Designing a minibinder against a CheC domain protein

An exposed protein strand poses a double chemical problem: its backbone needs hydrogen-bond partners, while the side chains around it mix greasy patches with polar groups that are costly to strip of water. The site on this target, a CheC domain protein from Synergistota, is such a surface, and the binder is a 74-residue miniprotein.

Target sequence: MKDLKLLSVMVQAFAVSTVKVSKSLGLSIKVDKGAIAPGIKSKTACAAALIGVIGEDFKGSVSLLIDNEAFNYIIKVMSGGMISNPSPDDPISMSALGELTNMICGSALQELSKSYSKHVDTTPPQMFSGENLKSVPSESPDIKYYTIPMSCDPEGGRLYLVLGFR

Starting binder: MIRVRYGDLEIIVKRKKDKDSDKDEVYIIVKRGGITHDFIFDVKKSVTLDDVVEKYLGISLDNVPPGYTIEESN

Predicted complex (target, then binder):
Amino acid sequence: MKDLKLLSVMVQAFAVSTVKVSKSLGLSIKVDKGAIAPGIKSKTACAAALIGVIGEDFKGSVSLLIDNEAFNYIIKVMSGGMISNPSPDDPISMSALGELTNMICGSALQELSKSYSKHVDTTPPQMFSGENLKSVPSESPDIKYYTIPMSCDPEGGRLYLVLGFR
Amino acid sequence: MIRVRYGDLEIIVKRKKDKDSDKDEVYIIVKRGGITHDFIFDVKKSVTLDDVVEKYLGISLDNVPPGYTIEESN
């Protein structure tokens, strides 16, 4: 992405939307605003969900990386306690992660529309799990990355939104 | 490596062996509509790339869903 102002607006839209969506789901997720930074600054995770974001002036992706502690908290809350032991091996747990990411992205596009009038599309989420999972930069030099670090207070656990746009 | 295609989605799964560790790294490269995002994670050396595709991506290699193309190469 060549328009750094648009990237900044998108980062803000995703940060605001994470807080909004988490509140609507009864989740206590806090954005570490002072740690929002360019590049891939995520730590290791157990699972991730990836959504493509396609506009007229940009193409990119948003991934939500989540550690074990946050995964257990979030999936348990989202399922209303019906999933008592969330696991990345469980398709229902992973589907809930995808739904959370999709909700954040949809909310972020609504926020973006306040200052960006052109059409923006998203793809369905693709979910992954793995030991010591982390996002890494593509070999393409065109992609600008930003990381939005978050934590589950007081429950503990960490999540990261990694935005990559060109 | 294993390459999975479905419509405009392409997922490339490849292994980087680490002779100094009891684990290897697996790279997952997701391409969709000209957009690329990469992930890595650790696997035990006994885990095959077929295991990764079936367990971690949820794609059956015995009953490939319609519209999917799966290609194995070195």

The binder's fourth strand pairs its backbone with target Glu131, Lys134 and Val136, while its third strand and its helix reach the neighbouring surface. All structures here are modelled, and every verdict on binding is computed from them rather than measured. Each variant is made from, and compared with, the best design so far, called the parent. Changes always refer to binder residues.

1. Q: Does p.Phe39Ala compromise recognition of the target?
A: Yes, predicted recognition is compromised, and the parent stays. Binder Phe39, in the fourth strand, rests against target Leu50, Ser63, Phe128, Leu133 and Ser135. With alanine, the binder cannot be placed reliably, probably because a methyl group leaves this largely hydrophobic patch unfilled.

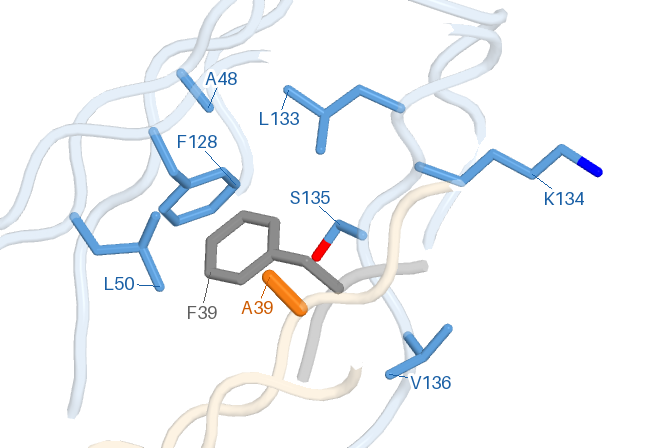
The p.Phe39Ala change, with the old side chain gray, the new one orange and target residues, including Leu50, Phe128 and Leu133, blue. Throughout, dashed lines are the polar contacts of just the one model drawn; the description keeps to bonds found in a majority of the models.

2. Q: Is p.Phe41Ile a gain, a loss or neutral for binding?
A: A large predicted gain, and this variant becomes the parent. At this fourth-strand position, both side chains touch target Gly130 and Leu133, while binder Val30 loses contact with target Leu50. The contacts do not explain the gain, although compact, beta-branched isoleucine may suit the paired strand better.

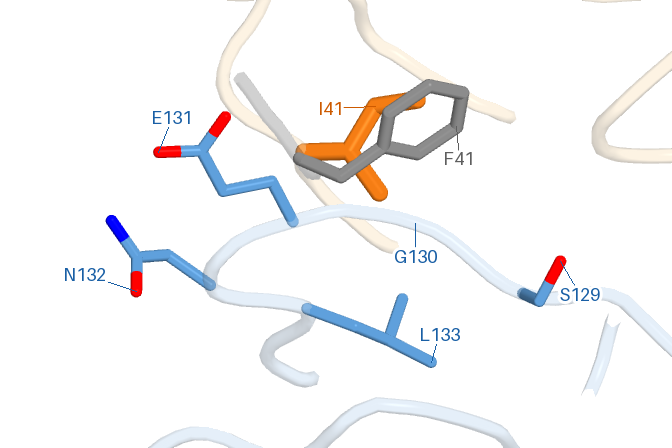
The p.Phe41Ile change beside target Gly130, Glu131 and Leu133.

3. Q: Does p.Phe39Ile hurt or help binding to the target?
A: It is predicted to hurt greatly and is dropped. The ring's contacts around target Leu50 and Phe128 give way to an uncertain binding arrangement. Since alanine also fares poorly, the patch seems to need the reach and flat shape of phenylalanine as well as a nonpolar surface.

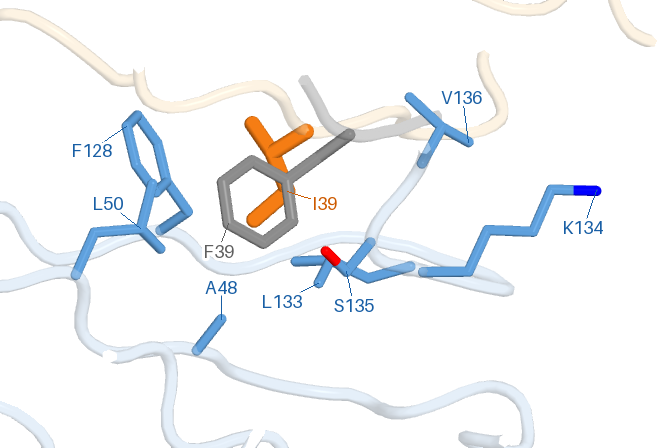
The p.Phe39Ile change near target Leu50, Phe128 and Ser135.

4. Q: Would p.Leu57Gly make a stronger or a weaker candidate?
A: Neither; predicted binding is about equal, so the parent stands. Leu57, on the binder's helix, leans on target Phe128, whereas glycine makes no lasting contact. Binder Tyr56 also leaves target Gly130, but binder Val30, His37 and Phe39 gain contacts with target Leu50, Ser63 and Ala48, respectively, which may compensate.

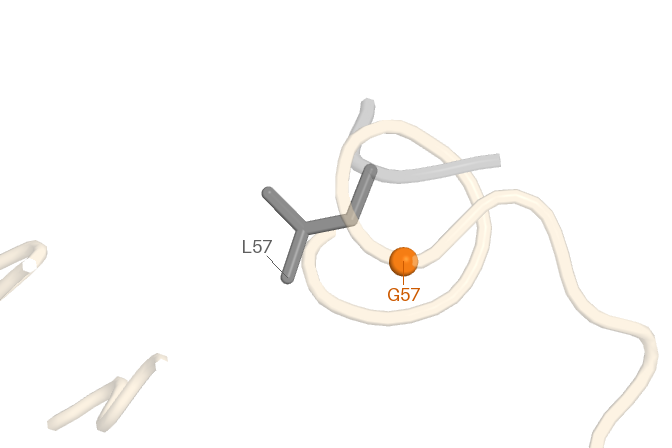
The p.Leu57Gly change, with the old binder overlaid on the new pose and no target residue near enough to draw.

5. Q: Does p.Leu57Tyr compromise recognition of the target?
A: No, modelled recognition is essentially unaffected, and leucine stays. Tyrosine meets target Phe128 as leucine does, and contacts added elsewhere, such as binder Asp38 against target Ser138, bring no clear benefit. With glycine also tolerated, side-chain size seems to matter little here.

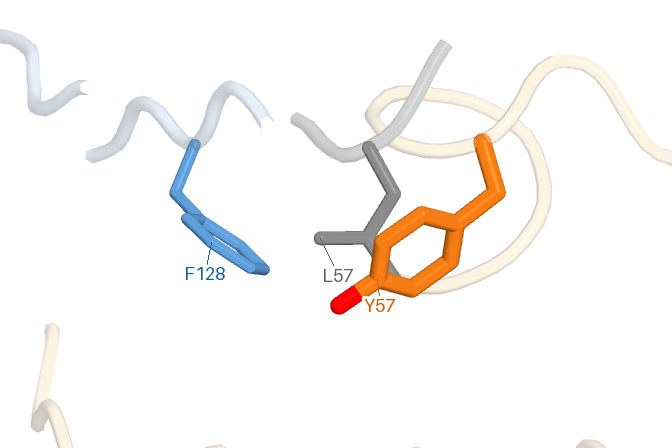
The p.Leu57Tyr change next to target Phe128.

6. Q: Does p.Ile41Arg count as a gain, a loss or neutral for binding?
A: A large predicted loss, so isoleucine remains. The parent's side chain lies against target Gly130 and Leu133, but arginine yields no dependable model of the complex. A long, charged group is probably hard to accommodate on this close, nonpolar surface.

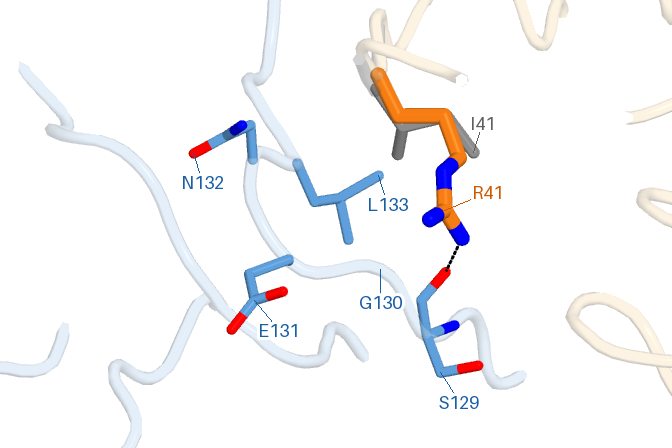
The p.Ile41Arg change along target Ser129 to Leu133.

7. Q: Is binding hurt or helped by p.Asp38Ile?
A: Helped, by prediction, and the change is carried forward. This fourth-strand residue keeps its backbone hydrogen bond to target Val136 and now also nestles against Val136 and Ser138, although binder Ile35 loses target Lys59. Replacing a carboxylate with a strand-favoring hydrocarbon plausibly gives the target's valine a better neighbour.

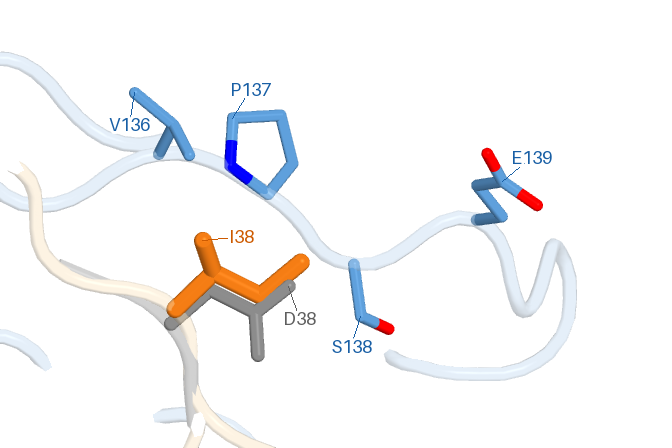
The p.Asp38Ile change beside target Val136, Pro137 and Ser138.

8. Q: Would the p.Lys23Arg variant bind more strongly or more weakly?
A: Neither; it is computed to be about equivalent, and lysine stays. From the binder's third strand, either residue forms a salt bridge with target Glu131, though arginine lacks lysine's additional packing there. The shared positive charge may be why they are interchangeable.

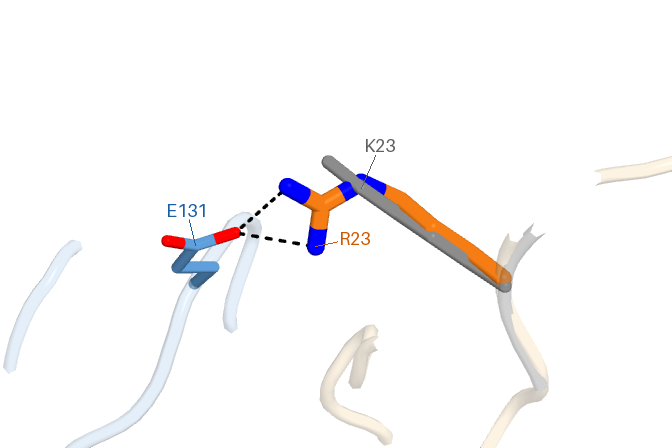
The p.Lys23Arg change with target Glu131.

9. Q: Does p.Ile40Trp compromise recognition of the target?
A: Yes, predicted recognition suffers greatly, and the parent is kept. Binder Ile40, in the fourth strand, pairs its backbone with target Lys134 and lays its side chain against Lys134 and Val136. Tryptophan retains the hydrogen bond and the valine contact but loses the packing against lysine. Its broad ring may fit this strand position poorly.

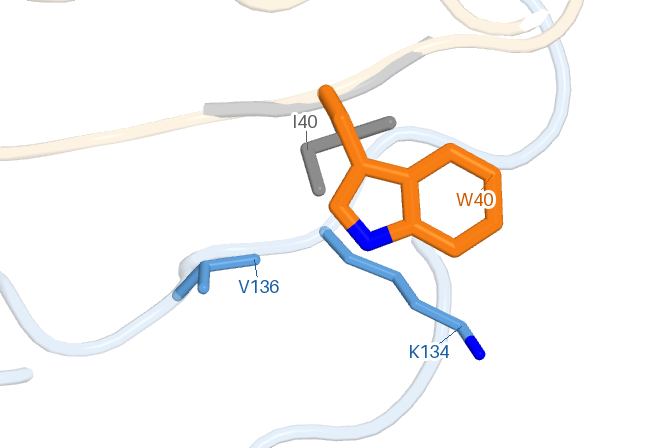
The p.Ile40Trp change opposite target Lys134 and Val136.

10. Q: Which binding label fits p.Lys55His: gain, loss or neutral?
A: Loss is the prediction, so lysine remains. On the binder's helix, Lys55 only grazes target Asp89 and Ser129, whereas histidine sits against Asp89 and hydrogen-bonds to it. These closer contacts do not explain the result; giving up a positive charge near the aspartate might.

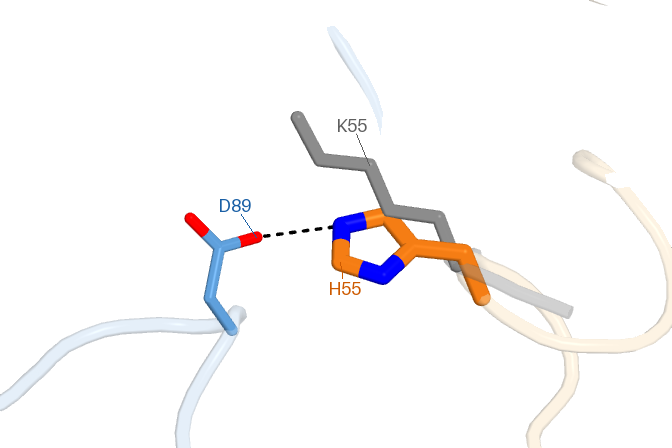
The p.Lys55His change near target Asp89.

11. Q: Does p.His37Asn hurt or help binding?
A: It helps predicted binding and joins the parent. Like histidine, asparagine at this fourth-strand position touches target Leu50 and hydrogen-bonds to target Ser61. Nearby, the binder's Gly33 backbone bonds to target Lys59, binder Ile35 trades target Ile143 for Lys59, and binder Thr36 reaches target Ser138. The smaller polar side chain may let this stretch settle more favorably.

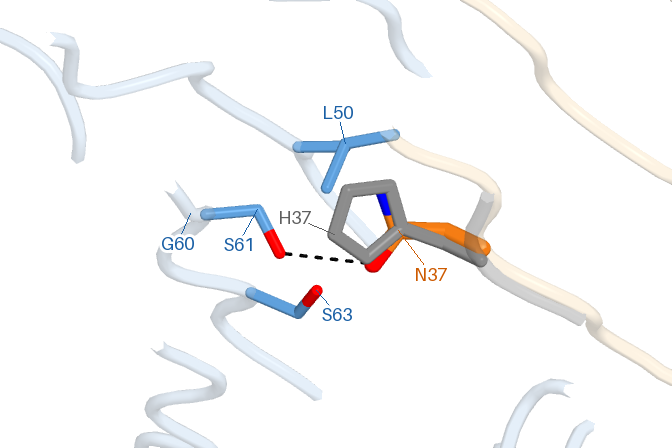
The p.His37Asn change among target Leu50, Gly60, Ser61 and Ser63.

12. Q: Would p.Ile40Tyr give a stronger or a weaker candidate?
A: Weaker, the model suggests, and isoleucine stays. Tyrosine preserves the backbone bond to target Lys134 and the packing with Lys134 and Val136. Binder Phe39 gains contact with target Lys134, but binder Lys23, Gly33 and Thr36 give up interactions. A ring here may subtly shift the wider interface.

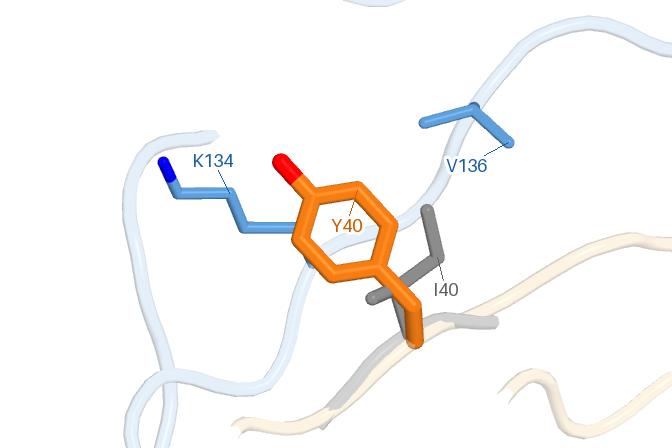
The p.Ile40Tyr change beside target Lys134 and Val136.

13. Q: Does p.Arg32Lys compromise recognition of the target?
A: No, predicted recognition is much the same, and arginine is retained. From the binder's third strand, both residues hydrogen-bond to target Thr123 and the backbone of Pro124. Lysine adds packing with target Leu50, Ile51 and Gly52, while neighbouring binder residues exchange target Lys59 and Ser138 for Gly60 and Ile143. Either long hydrogen-bond donor appears adequate.

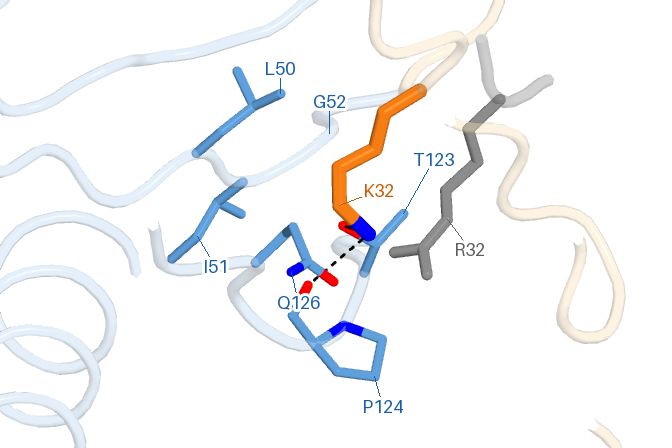
The p.Arg32Lys change near target Leu50, Thr123 and Pro124.

14. Q: For binding, is p.Thr36Asn a gain, a loss or neutral?
A: Neutral, as computed, so the parent stands. Thr36, early in the binder's fourth strand, rests on target Ser138, which asparagine only brushes. Binder Gly33 and Ile35 switch from target Lys59 to Gly60 and Ile143, respectively. This region seems to allow alternative arrangements of similar merit.

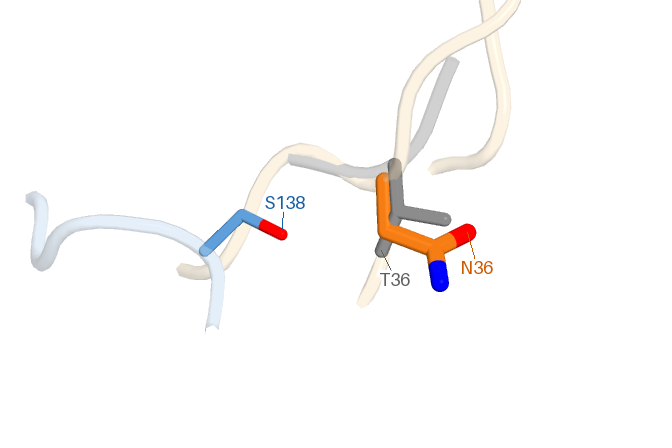
The p.Thr36Asn change next to target Ser138.

15. Q: Is binding hurt or helped by p.Ile40His?
A: Hurt, by prediction, and the change is dropped. Histidine keeps isoleucine's contacts with target Lys134 and Val136, and binder Phe39 gains Lys134. However, binder Gly33 loses its bond to target Lys59, and binder Thr36 and Ile38 lose target Ser138. Together with tryptophan and tyrosine, this suggests that rings suit the position less well than a branched aliphatic chain.

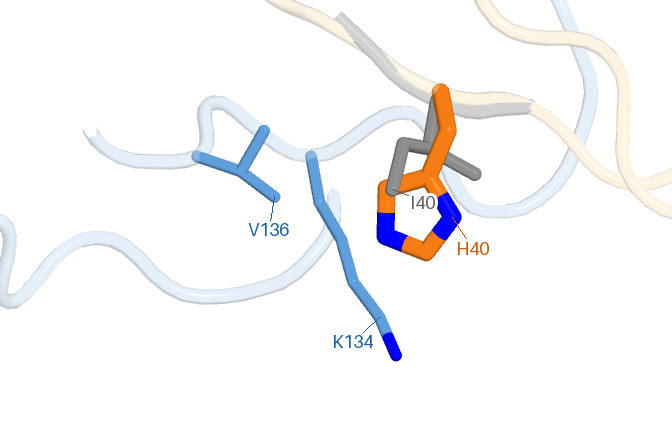
The p.Ile40His change with target Lys134 and Val136.

16. Q: Would the p.Asp42Leu variant be a stronger or a weaker candidate?
A: Neither; expected binding is about the same, and aspartate stays. This fourth-strand residue keeps its backbone bond to target Glu131 and still touches target Asn132, though leucine cannot make aspartate's hydrogen bond to it. Binder Lys23 also loses packing with target Glu131. The backbone probably matters more here than the side chain.

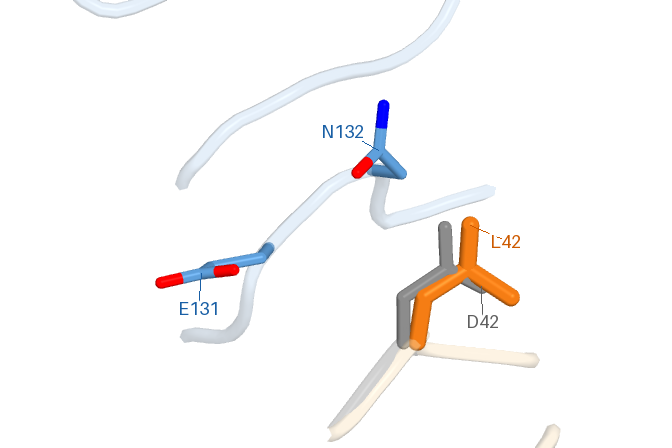
The p.Asp42Leu change beside target Glu131 and Asn132.

The best design overall is variant 11, carrying p.His37Asn + p.Asp38Ile + p.Phe41Ile, and its predicted binding is far better than that of the starting binder.

Final binder: MIRVRYGDLEIIVKRKKDKDSDKDEVYIIVKRGGITNIFIIDVKKSVTLDDVVEKYLGISLDNVPPGYTIEESN

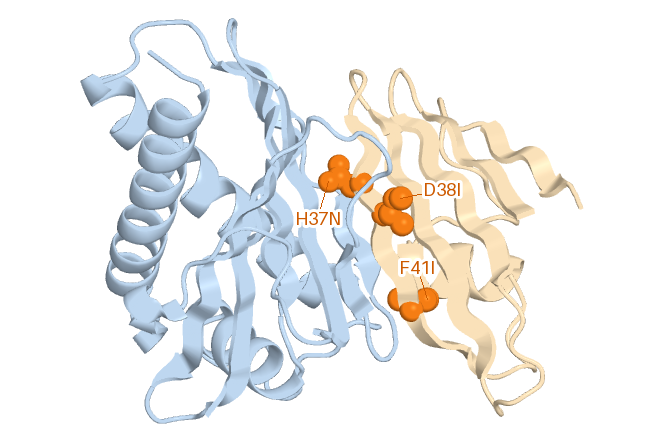
The whole final complex, with the target pale blue, the binder pale orange and the side chains from p.His37Asn + p.Asp38Ile + p.Phe41Ile as orange spheres.

The predictions favor a binder whose fourth strand pairs with target Glu131, Lys134 and Val136, with binder positions 37 to 41 carrying the interface. They favor a small polar asparagine at 37, facing target Ser61, and phenylalanine at 39, covering target Leu50 and Phe128. Isoleucine is the best residue tried at 38 and 40, around target Val136, and at 41, against target Gly130 and Leu133.

Elsewhere on the binder, lysine and arginine serve about equally at 23 and 32, lysine is preferred to histidine at 55, and positions 36, 42 and 57 tolerate the substitutions tried. The predictions argue against alanine or isoleucine in place of the ring at 39, against introducing a ring at 40, and against bulky phenylalanine or charged arginine at 41.